Side-chain replacements in a minibinder for glutathione S-transferase GST-6.0

The target is glutathione S-transferase GST-6.0 from Pseudomonadota.

Target sequence: MKLFYKPGACSMAAHILLNEAGAPYLLEKVDTEQGTTETGVSYLTTNPRGYVPALRLDDGAVLTENVAILHWIGEQFPELAPEFNEQPLLRFRQLELLSFLSSELHKAFSPYFSGKTFAEAEQAVIRSRLDAKLGQFNDLLAQGQSYLIADAFSVADAYAFVILNWTNFIGVPLDAWPETKAYVARIAARPSTRKTLQEEGLAA

Starting binder: MANFDFSKFSPEERERMEALYEKYYAAAKAAGEPFIMSQYITENGTPEDVKEGAQLFVKYYFGGSDADSFERQ

The predicted pose of the binder on its target:
Amino acid sequence: MKLFYKPGACSMAAHILLNEAGAPYLLEKVDTEQGTTETGVSYLTTNPRGYVPALRLDDGAVLTENVAILHWIGEQFPELAPEFNEQPLLRFRQLELLSFLSSELHKAFSPYFSGKTFAEAEQAVIRSRLDAKLGQFNDLLAQGQSYLIADAFSVADAYAFVILNWTNFIGVPLDAWPETKAYVARIAARPSTRKTLQEEGLAA
Amino acid sequence: MANFDFSKFSPEERERMEALYEKYYAAAKAAGEPFIMSQYITENGTPEDVKEGAQLFVKYYFGGSDADSFERQ
Repeated sequence: MKLFYKPGACSMAAHILLNEAGAPYLLEKVDTEQGTTETGVSYLTTNPRGYVPALRLDDGAVLTENVAILHWIGEQFPELAPEFNEQPLLRFRQLELLSFLSSELHKAFSPYFSGKTFAEAEQAVIRSRLDAKLGQFNDLLAQGQSYLIADAFSVADAYAFVILNWTNFIGVPLDAWPETKAYVARIAARPSTRKTLQEEGLAA
Repeated sequence: MANFDFSKFSPEERERMEALYEKYYAAAKAAGEPFIMSQYITENGTPEDVKEGAQLFVKYYFGGSDADSFERQ
């Protein structure tokens, strides 16, 4: 398998999961601005929409869209979340969380990565909307859970970590959401996450 | 120092990024703390350094926006 990625982007969730699984895989960095890969190839021949992640499978098929890729990895490596084998509803709780993460929490960061300059009043509205989504996420941990589903690390936690780590790139501290702050630190300390951050050039 | 790829940075932006790295790496080392630059500055930086760091990190890591995975995942 080959993962096409951009350092720190949502593609890092798949990278974390492949390291958690101990799966054999290759990495190829994408310059999404130029539409090229680090080997100088046009990325549009791999994914016509130009987005990361894309996952090339061993048979040559290419999966696109982060939620689909993450779900596929969870299905290929059921040892990542053995609790799901005994409780079929947990797969649908995973889809529920992946939907919230992709459509709501992830999207709350879009203004910060748009390249646009906003007036101060607009910045306040943008921050208030992000704060509301961070609060909704924090409520998922309000009962003292260590992880989102069945109190065990799974696919949704990898994606949540990557999104929440963007607060560090935009300078938004998590002090107002202590359960979320502790959660991010917990996932950051996992060996697979540490390895991924180093391989993507985000940690020493 | 980390092996940053400054190919898309101006000389001024590179100098600002390197200055922030050196300042906070030295502080983290003196405190015996682990160093992930973006996280360390967000949690420990002055308001001015947090704001400057955020501008540089967004450009360095996420520069393009229209084809960016952040908006279309």

Nothing here was measured: both the structures and the effects on binding are computer predictions.

1. The first variant combined S38A, in the binder's second helix, with Y61M, in its third. Ser38 had rested against the target's Asn168 and Phe169, and Tyr61 against target Phe169 and Leu202. Computed binding went up, and this variant became the template. Ala38 kept the same neighbors, while Met61 lay against target Gly8 and Phe169 and hydrogen-bonded to Lys6 through its backbone. Elsewhere, binder Asn3, Asp5 and Phe35 picked up polar contacts. A flexible methionine may have let the binder settle more closely, though neither replacement was tested alone.

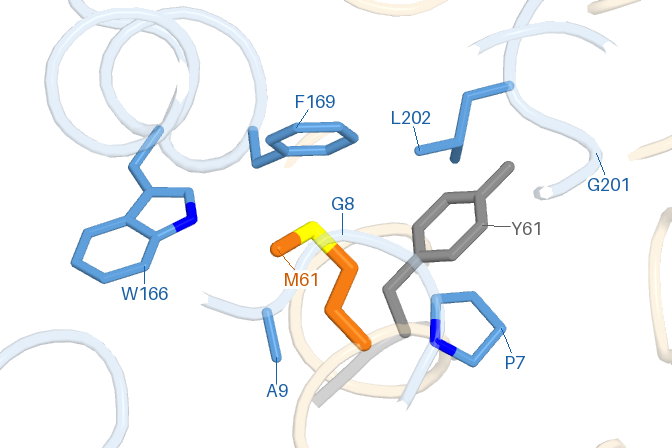
Y61M near target Gly8, Phe169 and Leu202, with the old side chain gray, the new one orange and target residues blue. Throughout, dashed lines are the polar contacts of just the one model drawn; the text counts only contacts that most of the models share.

2. Next came I36G, T42Y and F62W. The binder's loop residues Ile36 and Phe62 had, respectively, grazed the target's C-terminal region and leaned on its Phe113. Thr42, in the second helix, had touched target Asn168, Gly171 and Pro173, hydrogen-bonding to the Asn168 backbone. The set was predicted to destabilize the complex greatly. Gly36 made no lasting contact, and although Tyr42 and Trp62 added interactions, the salt bridges to target Lys29 and Glu33 disappeared. The larger rings may have displaced the binder.

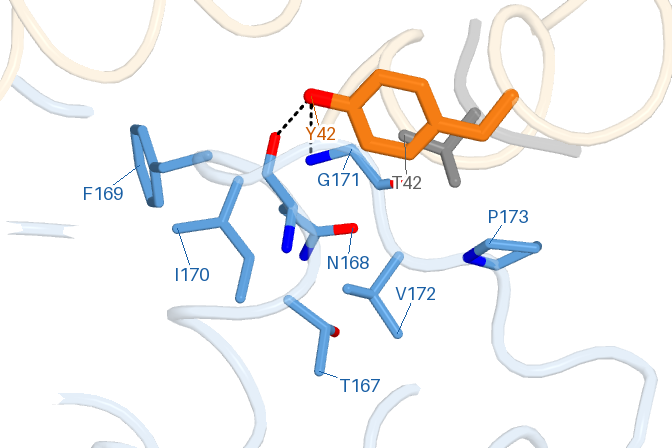
T42Y beside target Asn168, Gly171 and Pro173.

3. F57M and S69A changed a third-helix residue that sat on the target's Phe169 and a loop residue that touched its Tyr51. Computed binding fell sharply. Met57 still reached target Phe169, but Ala69 had no stable partner, and binder Phe35 lost its backbone hydrogen bond to target Ala204. Giving up ring-against-ring packing at position 57 was one plausible cost.

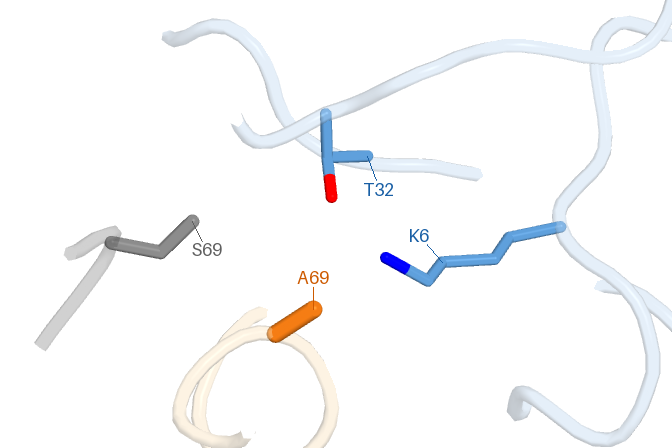
S69A, shown with target Lys6 and Thr32.

4. F57Y was paired with E71I. Binder Phe57 had contacted the target's Phe169, while Glu71, in the C-terminal loop, had no consistent partner. Computed binding was essentially unchanged, so the template stayed. Tyr57 held the same contact, suggesting that another aromatic ring could serve there. Ile71 nestled against target His106, Ser110 and Phe113, a gain possibly offset by contacts lost at binder Tyr60 and Phe70.

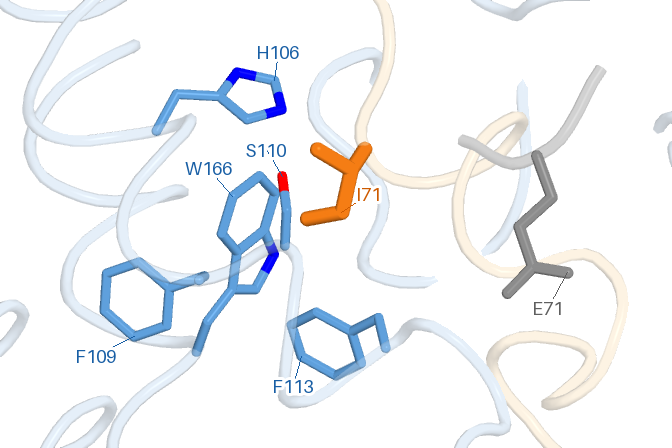
E71I among target His106, Ser110 and Phe113.

5. N3F and G63R both fell in binder loops. Asn3 had hydrogen-bonded to the backbone of the target's Gln198, and Gly63 had only brushed its Glu33. The pair was predicted neither to stabilize nor to destabilize the complex appreciably, and it was not kept. Phe3 traded the hydrogen bond for packing on target Gly201 and Leu202, while Arg63 stayed at the fringe. Position 3 apparently could engage the target's tail with either kind of chemistry.

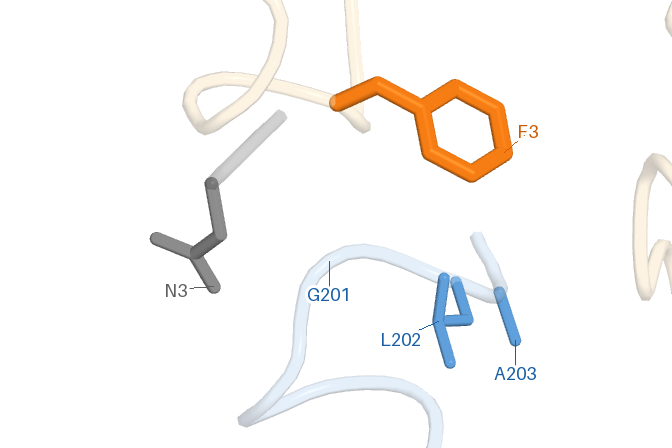
N3F next to target Gly201, Leu202 and Ala203.

6. D5Q and V58M replaced the binder's loop aspartate that formed a salt bridge with target Lys29 and the third-helix valine that rested on target Phe113. Computed binding dropped steeply. The model could not place the binder with confidence, so there were no new contacts to interpret. Glutamine lacked the charge to pair with lysine, and methionine may have been too long for the valine's space.

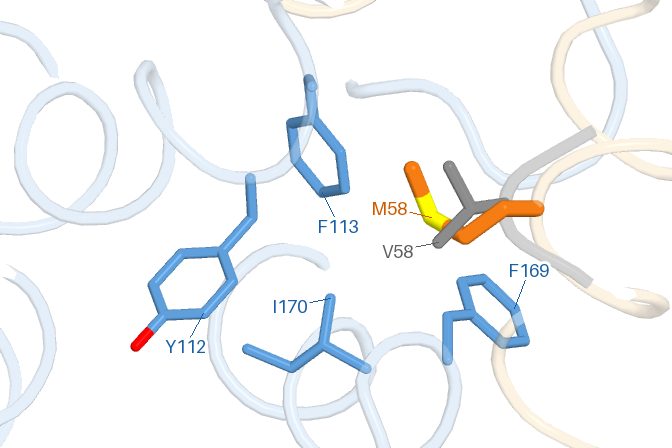
V58M with target Tyr112, Phe113, Phe169 and Ile170.

7. A38S, which restored the starting serine, came with Y60E. Binder Ala38 had touched the target's Asn168 and Phe169. Tyr60, in the third helix, had lain against target Pro7 and Leu202 and hydrogen-bonded to the Glu200 backbone. This variant was predicted to destabilize the complex. Ser38 preserved the alanine's contacts, whereas Glu60 retained none of the tyrosine's. That made Y60E the likelier cause, since a carboxylate is a poor match for proline and leucine.

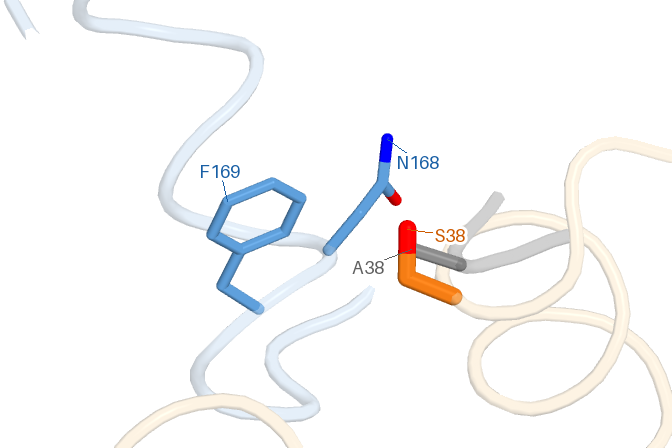
A38S against target Asn168 and Phe169.

8. D5N, G64L and F70Y were all in binder loops. Asp5 had paired with the target's Lys29, Gly64 had no regular contact, and Phe70 had touched target Ser110. Computed binding went down. Leu64 and Tyr70 made new hydrogen bonds, to target Glu33 and Lys107 respectively, but Asn5 came away from the target and binder Lys8 lost its salt bridge to target Asp31. Because asparagine has nearly the shape of aspartate, the lost contact suggested that position 5 relied on charge.

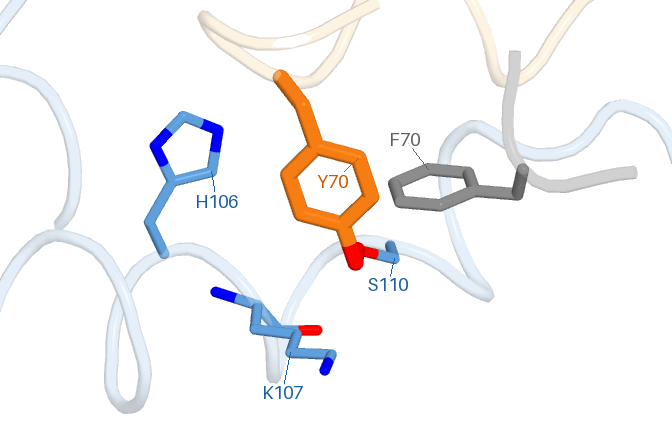
F70Y near target His106, Lys107 and Ser110.

9. In the binder's third helix, A54V and F57I altered the residues lying on the target's Ile170 and Phe169, respectively. The prediction was a severely destabilized complex, with no reliable binding arrangement. Valine may have crowded a spot sized for alanine while isoleucine removed a broad aromatic face. Both are also beta-branched, which tends to suit helices less well.

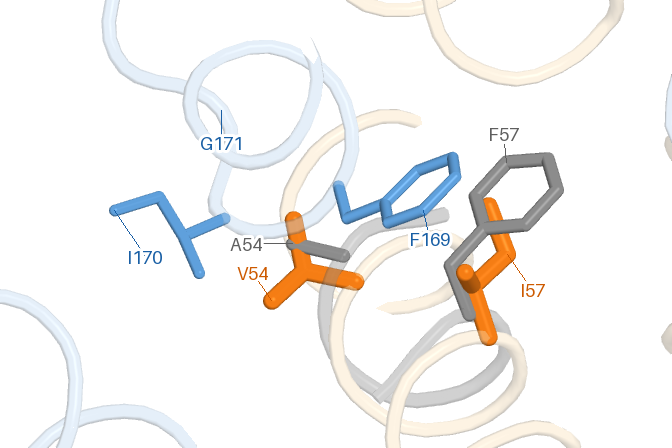
A54V and F57I facing target Phe169, Ile170 and Gly171.

10. F57V and V58P changed the adjacent third-helix residues that met the target's Phe169 and Phe113. Computed binding went down by a wide margin. Both new side chains still touched those rings, but the binder's Asn3, Asp5 and Lys8 each lost a polar contact. Proline cannot donate a helical backbone hydrogen bond, so it may have distorted the helix, and the smaller Val57 probably covered its partner less fully.

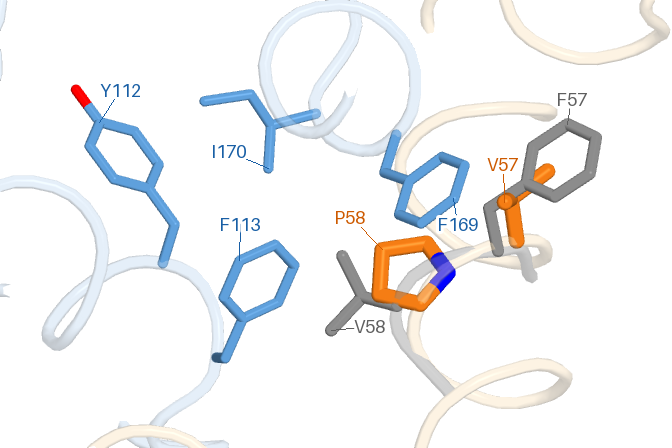
F57V and V58P by target Phe113, Phe169 and Ile170.

11. T42L was combined with F62G. Binder Thr42 had hydrogen-bonded to the backbone of the target's Asn168 and packed against that residue, Gly171 and Pro173, while Phe62 had leaned on target Phe113. The pair was predicted to stabilize the complex and was carried forward in the template. Leu42 packed on target Asn168 and Gly171 without the hydrogen bond, and Gly62 hardly reached Phe113. Binder Tyr25, Ile36 and Met37 gained contacts with target Ala204, Leu197 and Leu202, respectively. Leucine's helix preference or the room freed by glycine may have helped the binder grip the target's tail.

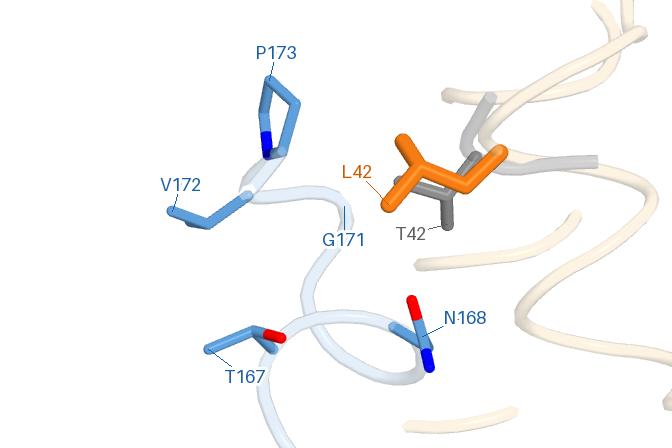
T42L alongside target Asn168, Gly171 and Pro173.

12. The next variant carried F35V and Y60F. The binder's loop residue Phe35 had both packed on the target's Ala204 and shared a backbone hydrogen bond with it, and Tyr60 had touched target Pro7. A large fall in computed binding followed. Val35 kept the hydrogen bond but not the packing, while Phe60 touched target Pro7 and Leu202. The contacts changed too little to explain the size of the loss, although the missing ring at 35 or hydroxyl at 60 could have contributed.

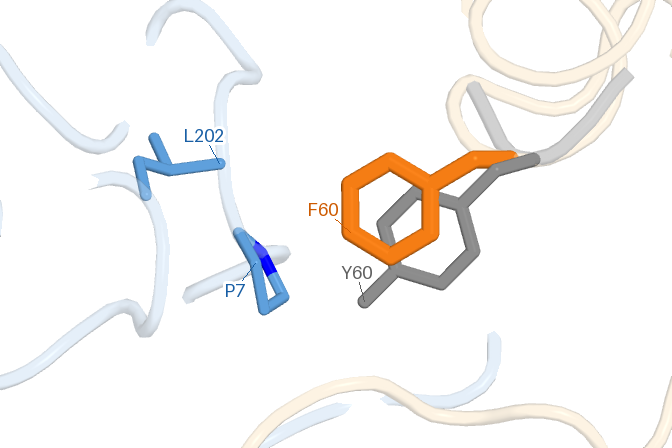
Y60F with target Pro7 and Leu202.

13. F4Y and Q39L affected a binder loop residue that skimmed the target's Gly201 and a second-helix residue that lay against its Asn168. Together they were predicted to destabilize the complex strongly. Each new residue kept its predecessor's contact, yet binder Asn3, Tyr25 and Met37 lost interactions with the target's C-terminal stretch. Leucine may have suited the polar asparagine less well than glutamine did, but the local contacts offered no clear explanation.

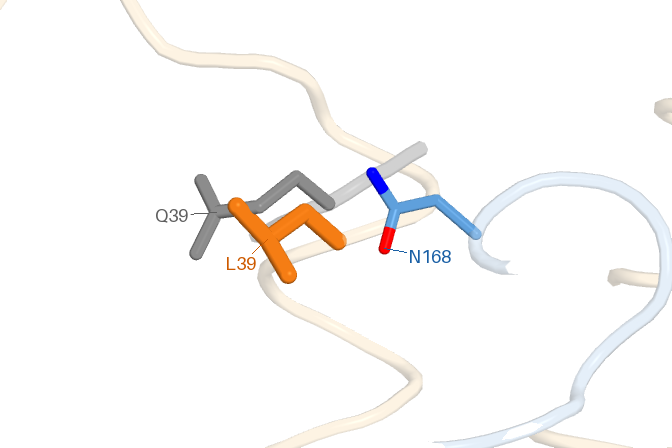
Q39L beside target Asn168.

14. F9L, M17F and E71S were introduced together. Binder Phe9, in a loop, and Met17, in the first helix, had no persistent contact with the target, while Glu71 by now rested against target Lys107 and Ser110. Computed binding rose, making this the new template. Leu9 and Phe17 also stayed off the interface, and Ser71 only grazed target His106. However, binder Phe4 now packed on target Gly201, Leu202 and Ala203, while Tyr60 and Met61 gave up contacts with the target's N-terminal loop. The benefit was probably indirect, perhaps from repacking within the binder that repositioned Phe4.

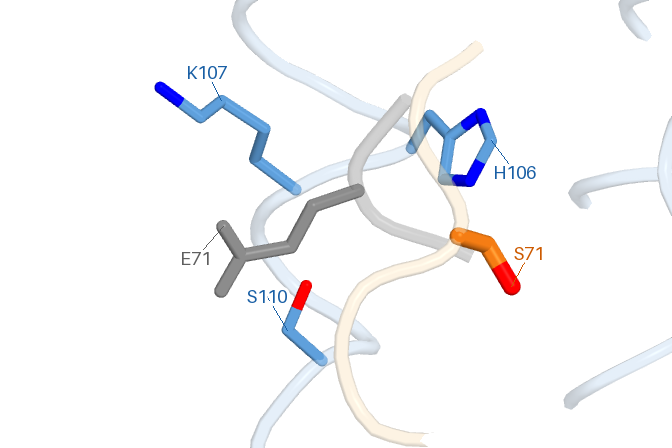
E71S near target His106, Lys107 and Ser110.

15. F4D and A38Q replaced the binder's ring on target Gly201, Leu202 and Ala203 and its small side chain against target Asn168 and Phe169. Computed binding went far down. Gln38 kept the alanine's partners, but Asp4 found none, and the neighboring Asn3 and Asp5 lost their contacts too. A charged group probably could not hold that nonpolar stretch, and the extra bulk at 38 may have added to the cost.

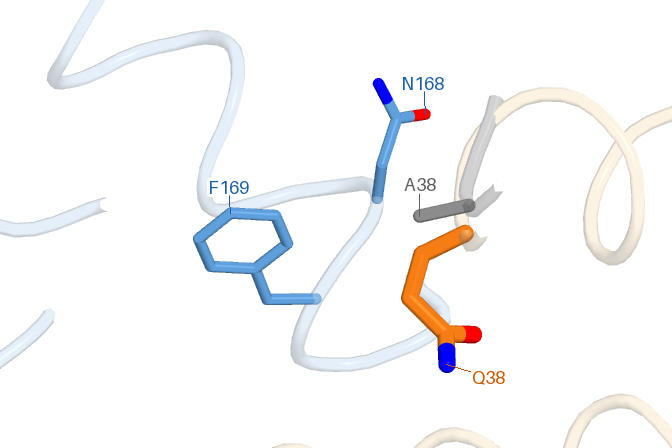
A38Q against target Asn168 and Phe169.

16. This variant brought together Y25D, I36H and R72M. Binder Tyr25, in the first helix, had touched the target's Ala204, and Ile36 its Leu197 and Ala203. The loop residue Arg72 had lain on target Tyr51 and formed a salt bridge with Glu65, despite the nearby positive Arg49. The replacements were predicted to destabilize the complex. Asp25 and His36 both lost touch with the target, and Met72 shifted to target Cys10 and Asn66. Polar side chains seemed ill suited to the target's nonpolar tail, though the lost salt bridge may also have mattered.

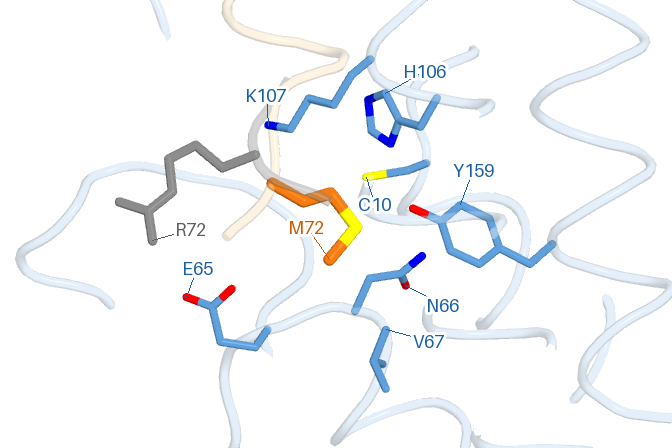
R72M among target Cys10, Glu65 and Asn66.

17. K8E and R72Y changed two positively charged binder loop residues. Lys8 had formed salt bridges with the target's Asp31 and Glu33, and Arg72 had paired with its Glu65 while resting on Tyr51. Computed binding declined markedly. Glu8 found target Lys6 but sat close to the like charges of Asp31 and Glu33, and Tyr72 kept only the Tyr51 packing. Repulsion at position 8, along with the broken salt bridges, was the likely reason.

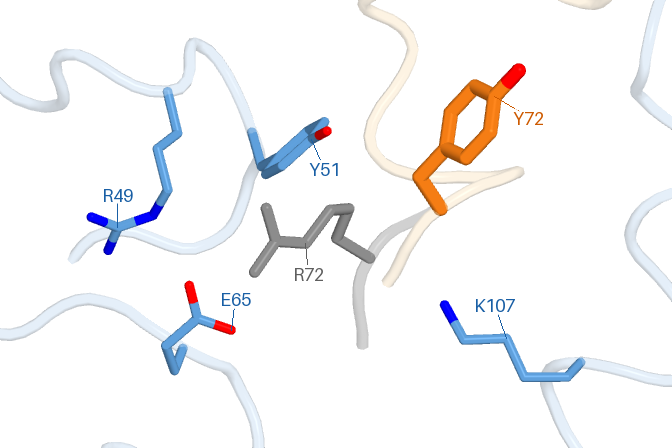
R72Y with target Arg49, Tyr51 and Glu65.

The best design was variant 14, which carried F9L, M17F, S38A, T42L, Y61M, F62G and E71S. Its computed binding was far above that of the starting binder, and its interface was predicted with confidence.

Final binder: MANFDFSKLSPEERERFEALYEKYYAAAKAAGEPFIMAQYILENGTPEDVKEGAQLFVKYMGGGSDADSFSRQ

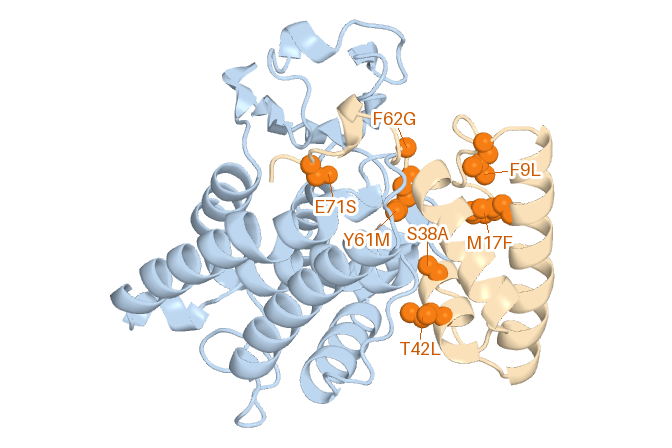
The final complex, with the target pale blue, the binder pale orange and the side chains that differ from the start as orange spheres.

Because the replacements always came in groups, preferences at single positions remain inferences. The predictions favor a nonpolar face against the target's Phe113, Phe169 and Ile170: a small Ala54, an aromatic residue at 57, a compact Val58 and a flexible Met61. Around target Asn168 and Gly171, they favor binder Ala38, Gln39 and Leu42, with the adjoining Glu43 pairing with target Lys181.

The target's tail, from Leu197 to Ala204, is best met in the models by the hydrophobic binder residues Phe4, Tyr25, Phe35 and Ile36. Hydrogen bonds to its backbone from binder Phe35, Met37 and Tyr60 complete that grip. At the edges, the predictions favor complementary charges: binder Asp5 for target Lys29, Lys8 for Asp31 and Glu33, Asp68 for Lys6, and Arg72 for Glu65. Binder positions 3, 63 and 71 appear more tolerant, and position 62 does not need a large side chain.

The predictions argue against neutralizing or reversing the charges at binder positions 5, 8 and 72, placing acidic residues at 4, 25 or 60, removing the ring at 57, enlarging 54 or 58, and putting proline in the third helix.